Engineer: The target is 6-carboxy-5,6,7,8-tetrahydropterin synthase from Planctomycetota.

Target sequence: MSLTIMRRIRFCAGHRLLRHGGMCEHFHGHNYVADFFVEGDSQDEVGRVVDFSELKRRVKGWIDENWDHAFLISHEDDNARKALEMVEPSRFYVLPYNPTAENMAKYLLEEVCPQVLDGSGANAVSVRIWETQDSYAEASVDQNSGQTSVGSAISSAEF

Starting minibinder: MTEEQKVILKDLRIFLRFFMELGQIDKIPVESVEKNLKKYGYPEKATKEVLEEMAEYSEYLKNR

This is the structural model for those sequences.
Amino acid sequence: MSLTIMRRIRFCAGHRLLRHGGMCEHFHGHNYVADFFVEGDSQDEVGRVVDFSELKRRVKGWIDENWDHAFLISHEDDNARKALEMVEPSRFYVLPYNPTAENMAKYLLEEVCPQVLDGSGANAVSVRIWETQDSYAEASVDQNSGQTSVGSAISSAEF
Amino acid sequence: MTEEQKVILKDLRIFLRFFMELGQIDKIPVESVEKNLKKYGYPEKATKEVLEEMAEYSEYLKNR
């Protein structure tokens, strides 16, 4: 049996998606929420998998440095990249795919969490990205296959 | 300007407004934008228009 804990990080970012061989959609800004679900093999002397403050420091640190107040673009969006490079210093981040909520969750789970949680004794098992208070996209590790799966849902639980 | 330059310039104007709304324009030197537009071959008139728009929008944000 493994124990799971969750840490929520809020940030804002803009993004643009490409369609149909490079046709662009409009630029959009969002107040994102990222939920990081983490588990570990053992508990410390007081029963914690990992300290919530330490989990926050690791994942928030990366988001503050890379995505918060930044513009996310696909690596294929040459026009946006050329324009953003004229703004120095500019805050943009290039993803290897369109920066949809699904792909943002996938990127955090597969590329970011292994790096920022290295040495913590914990591993990320899923990440949720919320673009609105009503819906999220989630990437999860399938323990049996070792593959990441991505899905989305509409939440009816408001707080 | 070429059609490609026009598209890129349109995108640049949108990005500058986005960064100004986020309170980050104070970290973007006007001289850097001017230098890069010259480096990439944009006409002086287009460059001046971008810089004027930055100044106008910055003043708008200060007074709202």

Analyst: All structures and binding outcomes here are computed predictions, not measurements.

Engineer: What does D11N+F15Q+Q24L do to the binder?

Analyst: Predicted affinity decreases sharply, and no reliable bound structure emerges. In the parent sequence, helix 1 residue D11 forms a salt bridge with target R16, while F15 lies against target F27, F71, A80, A83 and L84. Loop residue Q24 hardly reaches the target. Putting polar glutamine into that hydrophobic patch is a plausible cause, though the swaps aren't separated.

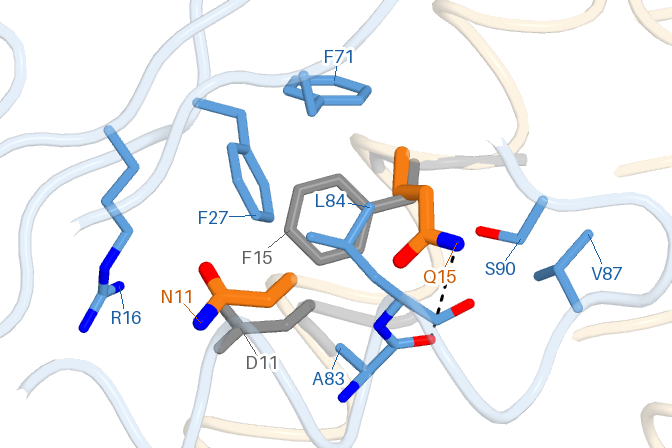
F15Q and D11N near target R16, F27, F71 and L84, with old side chains gray, new ones orange and target residues blue. Dashes in these pictures mark polar contacts in a single prediction; the description keeps to bonds found in a majority of the models.

Engineer: And L22E+Q24E+N36H?

Analyst: The predicted effect is strongly negative, leaving the binder's placement uncertain. In the parent sequence, L22 on helix 1 rests on target H69, and N36 on helix 2 hydrogen-bonds to the backbone of target M86. Glutamate may suit the first contact poorly, and histidine may not reproduce the geometry of the second.

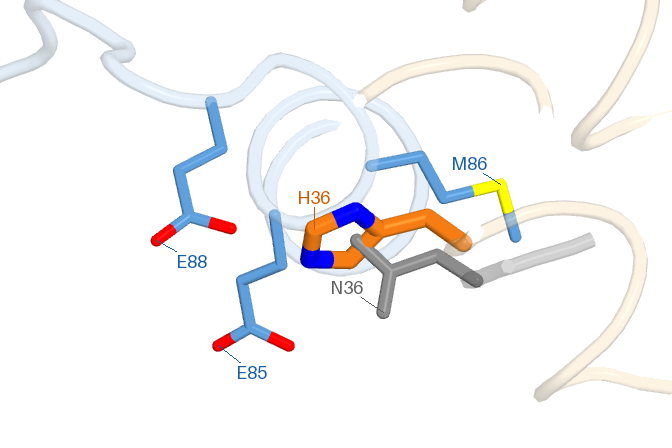
N36H beside target E85, M86 and E88.

Engineer: What about D11L alone?

Analyst: Predicted affinity increases, and this candidate becomes the parent sequence. Position 11 gives up its salt bridge to target R16 and its contact with target F27, which binder F15 also loses. Leucine instead fits against target R16, N79 and A80. A medium-sized nonpolar side chain seems worth more here than the charge pair, perhaps because it costs less to remove from water.

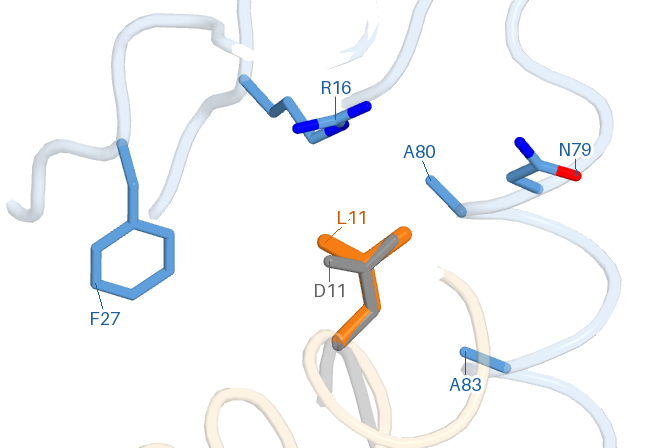
D11L among target R16, F27, N79, A80 and A83.

Engineer: How does P29V+T47V fare?

Analyst: It is predicted to stabilize the complex, so both swaps are carried forward. On helix 2, P29 only grazes target E88, whereas V29 sits against target P89. Binder S32 gains a hydrogen bond to the target's E88 backbone, V33 meets target V87 as F19 leaves it, and F15 regains target F27. Replacing proline may let helix 2 settle better. Position 47, on helix 3, has no lasting contact either way, but could contribute indirectly.

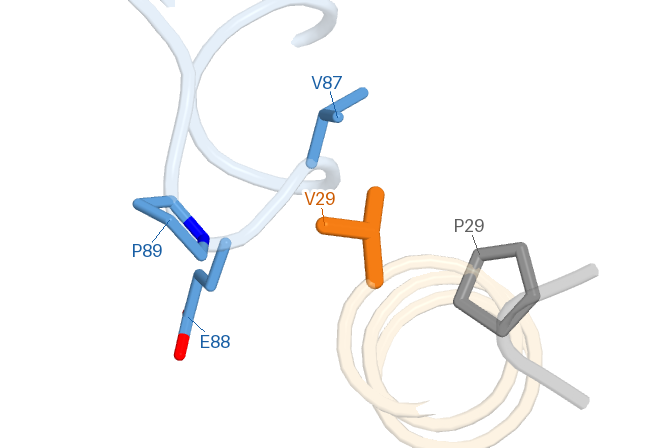
P29V near target V87, E88 and P89, with the old binder overlaid on the new pose.

Engineer: What happens with E4N+L22I?

Analyst: Predicted affinity decreases. On helix 1, E4 forms a salt bridge with target K82, while the shorter, neutral asparagine merely brushes target N79. Isoleucine at 22 keeps the contact with target H69. Binder L11, L16 and F19 also lose their respective contacts with target A80, V87 and S90. The missing charge pair is the likelier cause.

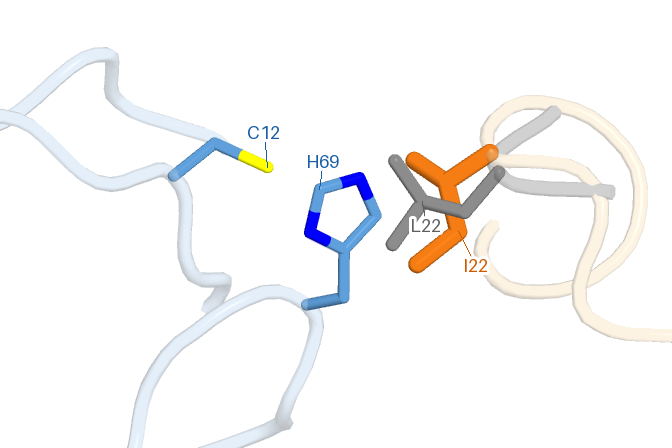
L22I beside target C12 and H69.

Engineer: And I8Y+F19K+V29H?

Analyst: This candidate is predicted to destabilize the complex severely, with no dependable binding arrangement. In the parent sequence, I8 nestles against target N79, K82 and A83, F19 against target L84, S90 and R91, and V29 against target P89. Tyrosine could crowd the target helix, and lysine would bring positive charge toward target R91, but no single swap can be blamed.

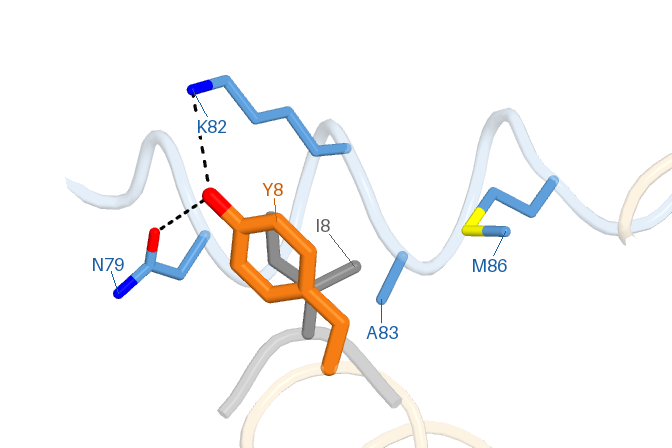
I8Y near target N79, K82, A83 and M86.

Engineer: What does I8V+Q24R give?

Analyst: The predicted effect is negative. Valine reaches the same target residues as isoleucine. In the current parent sequence, Q24 hydrogen-bonds to the backbone of target H69; arginine touches that residue without the bond and sits near target R91, suggesting charge repulsion. Binder F19 replaces L16 against target V87, and V29 loses target P89.

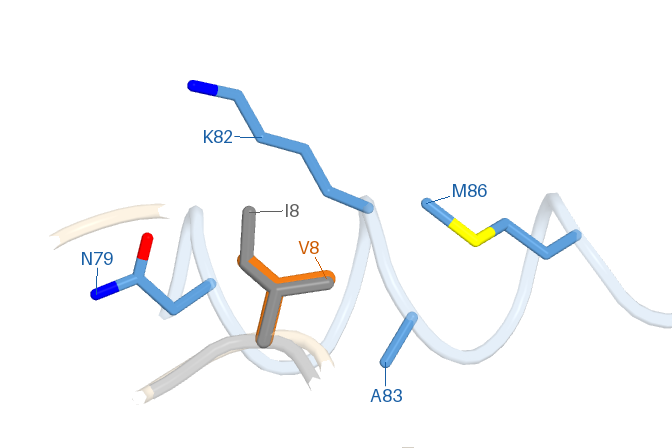
I8V beside target N79, K82, A83 and M86.

Engineer: How about S32V?

Analyst: Predicted affinity decreases greatly. Valine still touches target E88 but lacks serine's hydrogen bond to its backbone. The changes spread: binder N36 loses its hydrogen bond to target E88, Q24 loses its bond to target H69, and V33 leaves target V87. A branched side chain may be too bulky where helix 2 approaches this target loop.

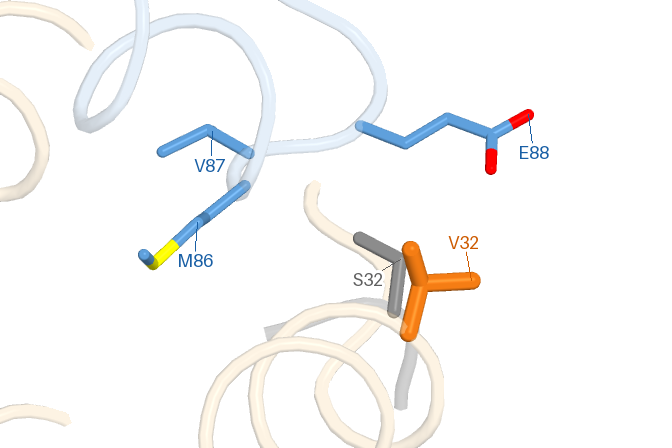
S32V next to target M86, V87 and E88.

Engineer: What comes of L11F+I14T?

Analyst: The pair is predicted to destabilize the complex. Phenylalanine retains leucine's partners and adds target C24 and F27, while threonine at 14, on helix 1, still touches target F27. Binder F19 loses target R91. These contacts don't clearly explain the result, but touching more residues evidently guarantees no gain.

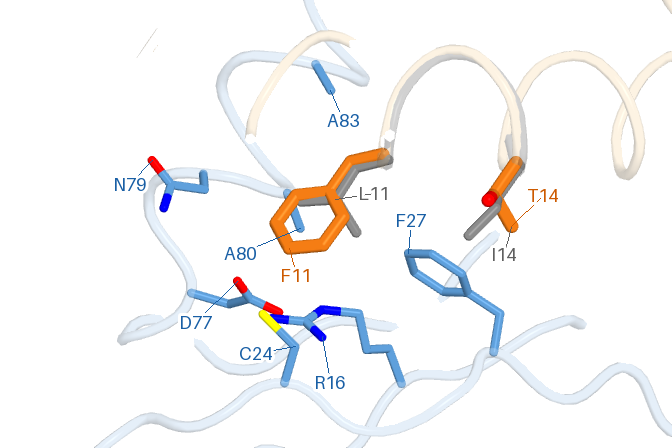
L11F and I14T among target R16, C24, F27, N79 and A80.

Engineer: And E4L by itself?

Analyst: Its predicted effect is strongly negative. The salt bridge to target K82 disappears, and leucine only skims target N79. Along helix 1, I8 loses target N79, L11 loses target A80, and L16 cedes target V87 to F19. This isolated swap suggests that the charge pair helps hold the helix in position.

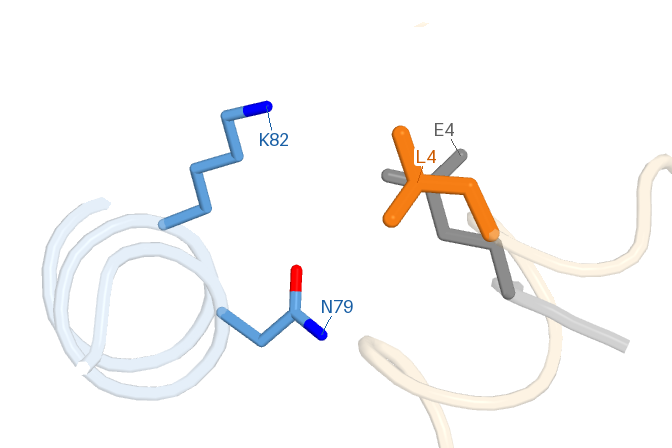
E4L near target N79 and K82.

Engineer: What does F18W+V29Q do?

Analyst: Predicted affinity is essentially unchanged, so the parent sequence stays. On helix 1, tryptophan keeps phenylalanine's contacts with target A13, G14 and F71, trading A70 for F27 and G29. Glutamine adds target V87 and a hydrogen bond to the target's P89 backbone, and binder K35 pairs with target E88. However, binder L11, L16 and F15 lose target A80, V87 and F27 respectively, so gains and losses may cancel.

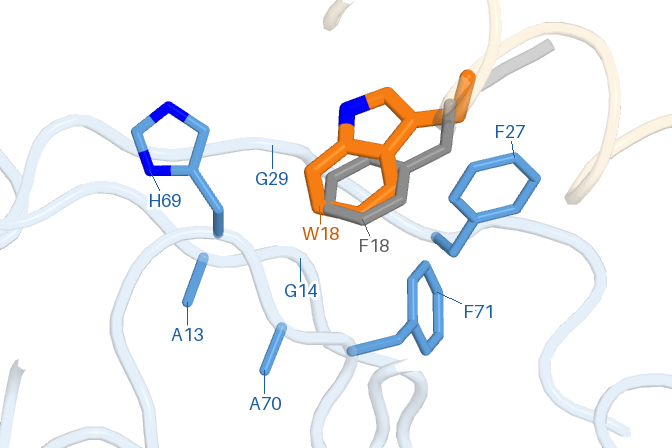
F18W among target A13, G14, F27, G29, A70 and F71.

Engineer: How does I14V+Q24S+I25V compare?

Analyst: The predicted effect is about neutral, and the swaps aren't kept. Valine at 14 still meets target F27. In the binder's loop, position 24 loses its hydrogen bond to target H69, and position 25 its faint contact with target V87. Those loop contacts appear dispensable, at least in this combination.

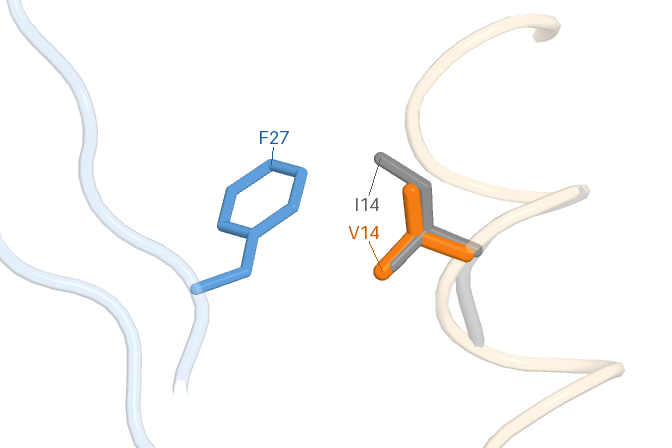
I14V beside target F27.

Engineer: And I14L+V29E?

Analyst: Here predicted affinity decreases. Leucine preserves the contact with target F27, but glutamate only grazes target E88 and P89, where valine sits firmly on the proline. An acidic side chain near target E88 may be unfavorable, although the altered shape at 14 could also matter.

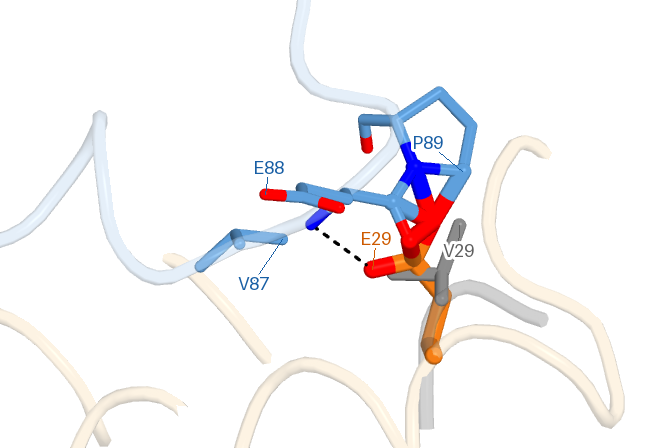
V29E near target V87, E88 and P89.

Engineer: What about E4M+F18I+S32M?

Analyst: They are predicted to destabilize the complex greatly, and the new contacts can't be assigned reliably. Methionine at 4 cannot form the salt bridge to target K82. Isoleucine removes the ring covering target A13, G14, A70 and F71, and methionine at 32 adds bulk beside target E88. Any of these could contribute.

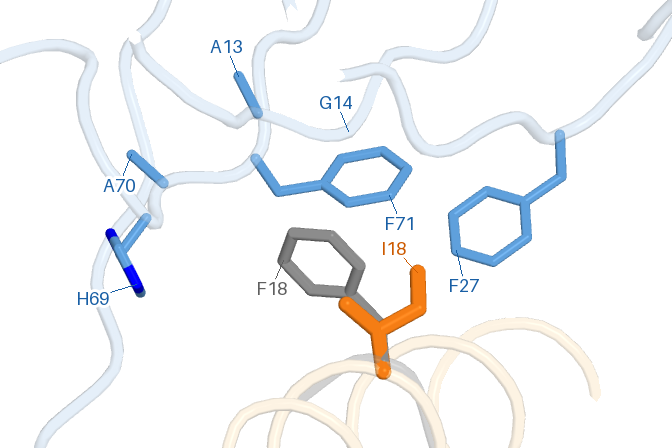
F18I near target A13, G14, A70 and F71, with the variant overlaid on the earlier design's pose.

Engineer: How does L16V+S32A turn out?

Analyst: Predicted affinity decreases steeply, with no trustworthy placement of the binder. In the parent sequence, L16 on helix 1 leans on target V87, which the shorter valine may struggle to reach. Valine also favors helices less than leucine does. Alanine removes the hydroxyl that bonds to the target's E88 backbone, and this candidate alone can't distinguish the effects.

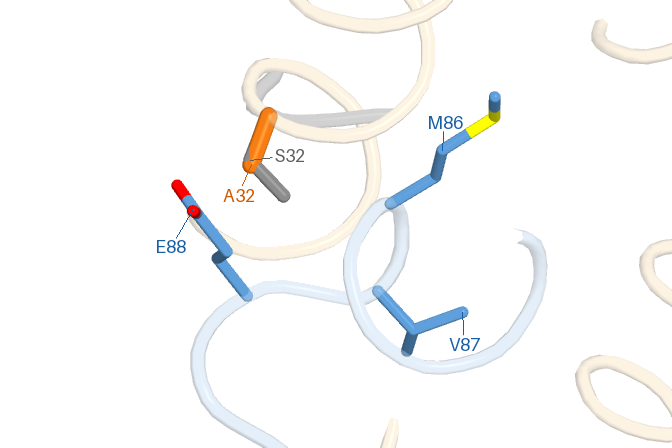
S32A beside target M86, V87 and E88.

Engineer: What happens with I14G+S32A+K35R?

Analyst: The predicted effect is positive, and all three swaps enter the parent sequence. On helix 2, K35 scarcely reaches target E88, but arginine forms a salt bridge with it. Alanine stays against target E88 without the hydrogen bond, glycine gives up most contact with target F27, and binder V29 leaves target P89.

The salt bridge is a plausible source of the gain, though it isn't isolated. Since S32A is tolerated here, suspicion in the previous candidate shifts toward L16V, unless the accompanying swaps compensate for alanine.

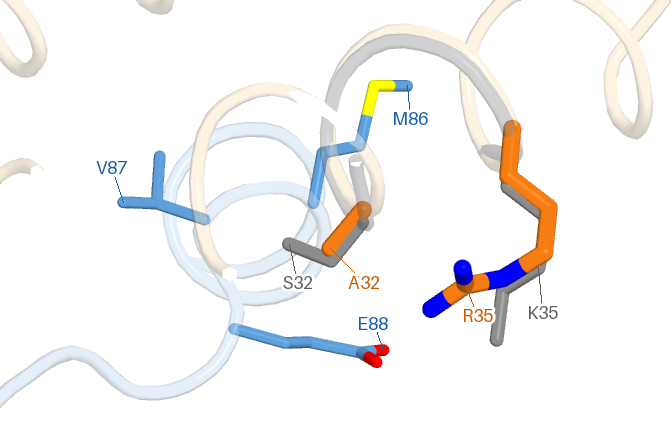
S32A and K35R next to target M86, V87 and E88.

Engineer: And V7I+E49Q?

Analyst: Predicted affinity holds about level, and neither swap is adopted. On helix 1, isoleucine rests on target N79 just as valine does, so the extra carbon finds no new partner. Position 49, on helix 3, has no persistent target contact with either side chain.

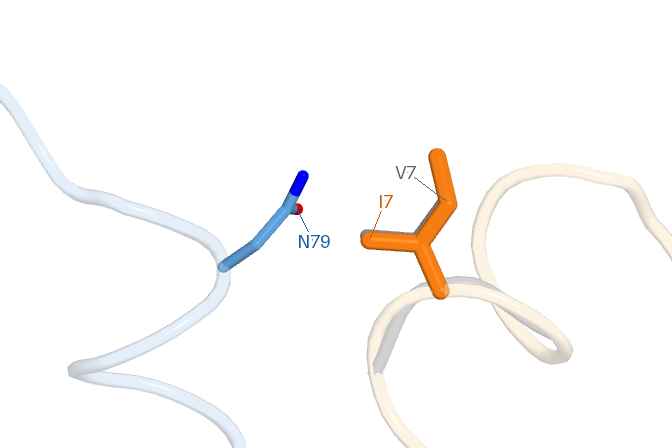
V7I beside target N79.

Engineer: What does L11K+L16I give?

Analyst: It is predicted to destabilize the complex markedly. Lysine gains a salt bridge with target D77 and keeps target N79 and A80, but loses leucine's contacts with target R16 and F27. Isoleucine at 16 retains only a glancing contact with target V87, and binder A32 leaves target E88. The new charge pair apparently can't repay the lost nonpolar contact, though either swap could dominate.

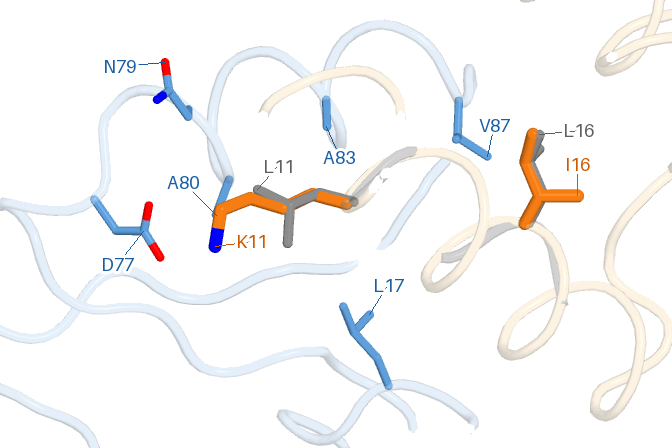
L11K and L16I near target D77, N79, A80 and V87, with the old binder overlaid on the new pose.

Engineer: How about F18Q?

Analyst: The predicted effect is strongly negative. Glutamine touches target F27 and F71 but loses the ring's contacts with target A13, G14 and A70. Binder F19 shifts from target R91 to F71, L16 loses target V87, and Q24 loses its hydrogen bond to target H69. Together with the tolerated tryptophan candidate, this suggests that the small target residues here form a surface best covered by a broad aromatic ring.

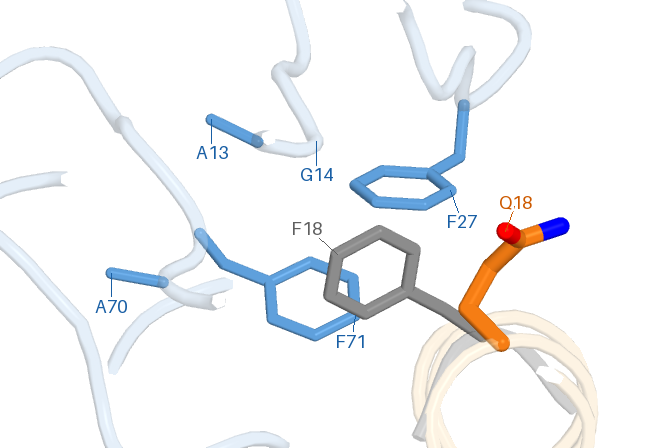
F18Q among target A13, G14, F27, A70 and F71.

Engineer: Which design is best overall?

Analyst: The one carrying D11L+I14G+P29V+S32A+K35R+T47V. Its predicted affinity is far higher than the starting design's, and its interface is modelled with confidence.

Final sequence: MTEEQKVILKLLRGFLRFFMELGQIDKIVVEAVERNLKKYGYPEKAVKEVLEEMAEYSEYLKNR

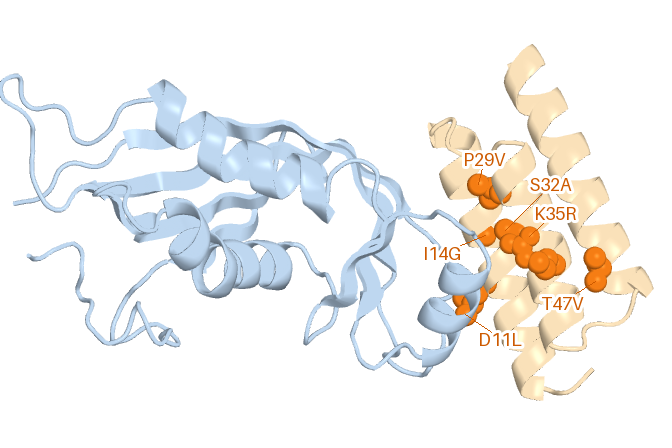
The whole final complex, with the target pale blue, the binder pale orange and side chains that differ from the start as orange spheres.

Engineer: What does this target want from a binder?

Analyst: The predictions favor a hydrophobic face on helix 1. Binder L11 meets target R16, F27, N79 and A80, F15 covers the patch around target F71 and L84, and an aromatic ring at 18 lies over target A13 and G14. Binder I8 sits by target A83, while L16 and F19 meet target V87. Single swaps support the choices at 11 and 18; the others rest on combined swaps and modelled contacts.

Around that face, they favor complementary charges: binder E4 against target K82 and, less certainly, R35 against target E88. Position 32 seems to need something small, such as serine or alanine. Binder N36 hydrogen-bonds to target M86 and E88, with L12, L37, Y40 and Y42 also gathered around that methionine. Side-chain contacts from 14 and 24 look less essential.

They disfavor removing the acid at 4, putting glutamine at 18 or adding bulk at 32. More tentatively, they argue against polar residues at 11, 15 and 19, beta-branched residues at 16, and like charges beside target E88 or R91.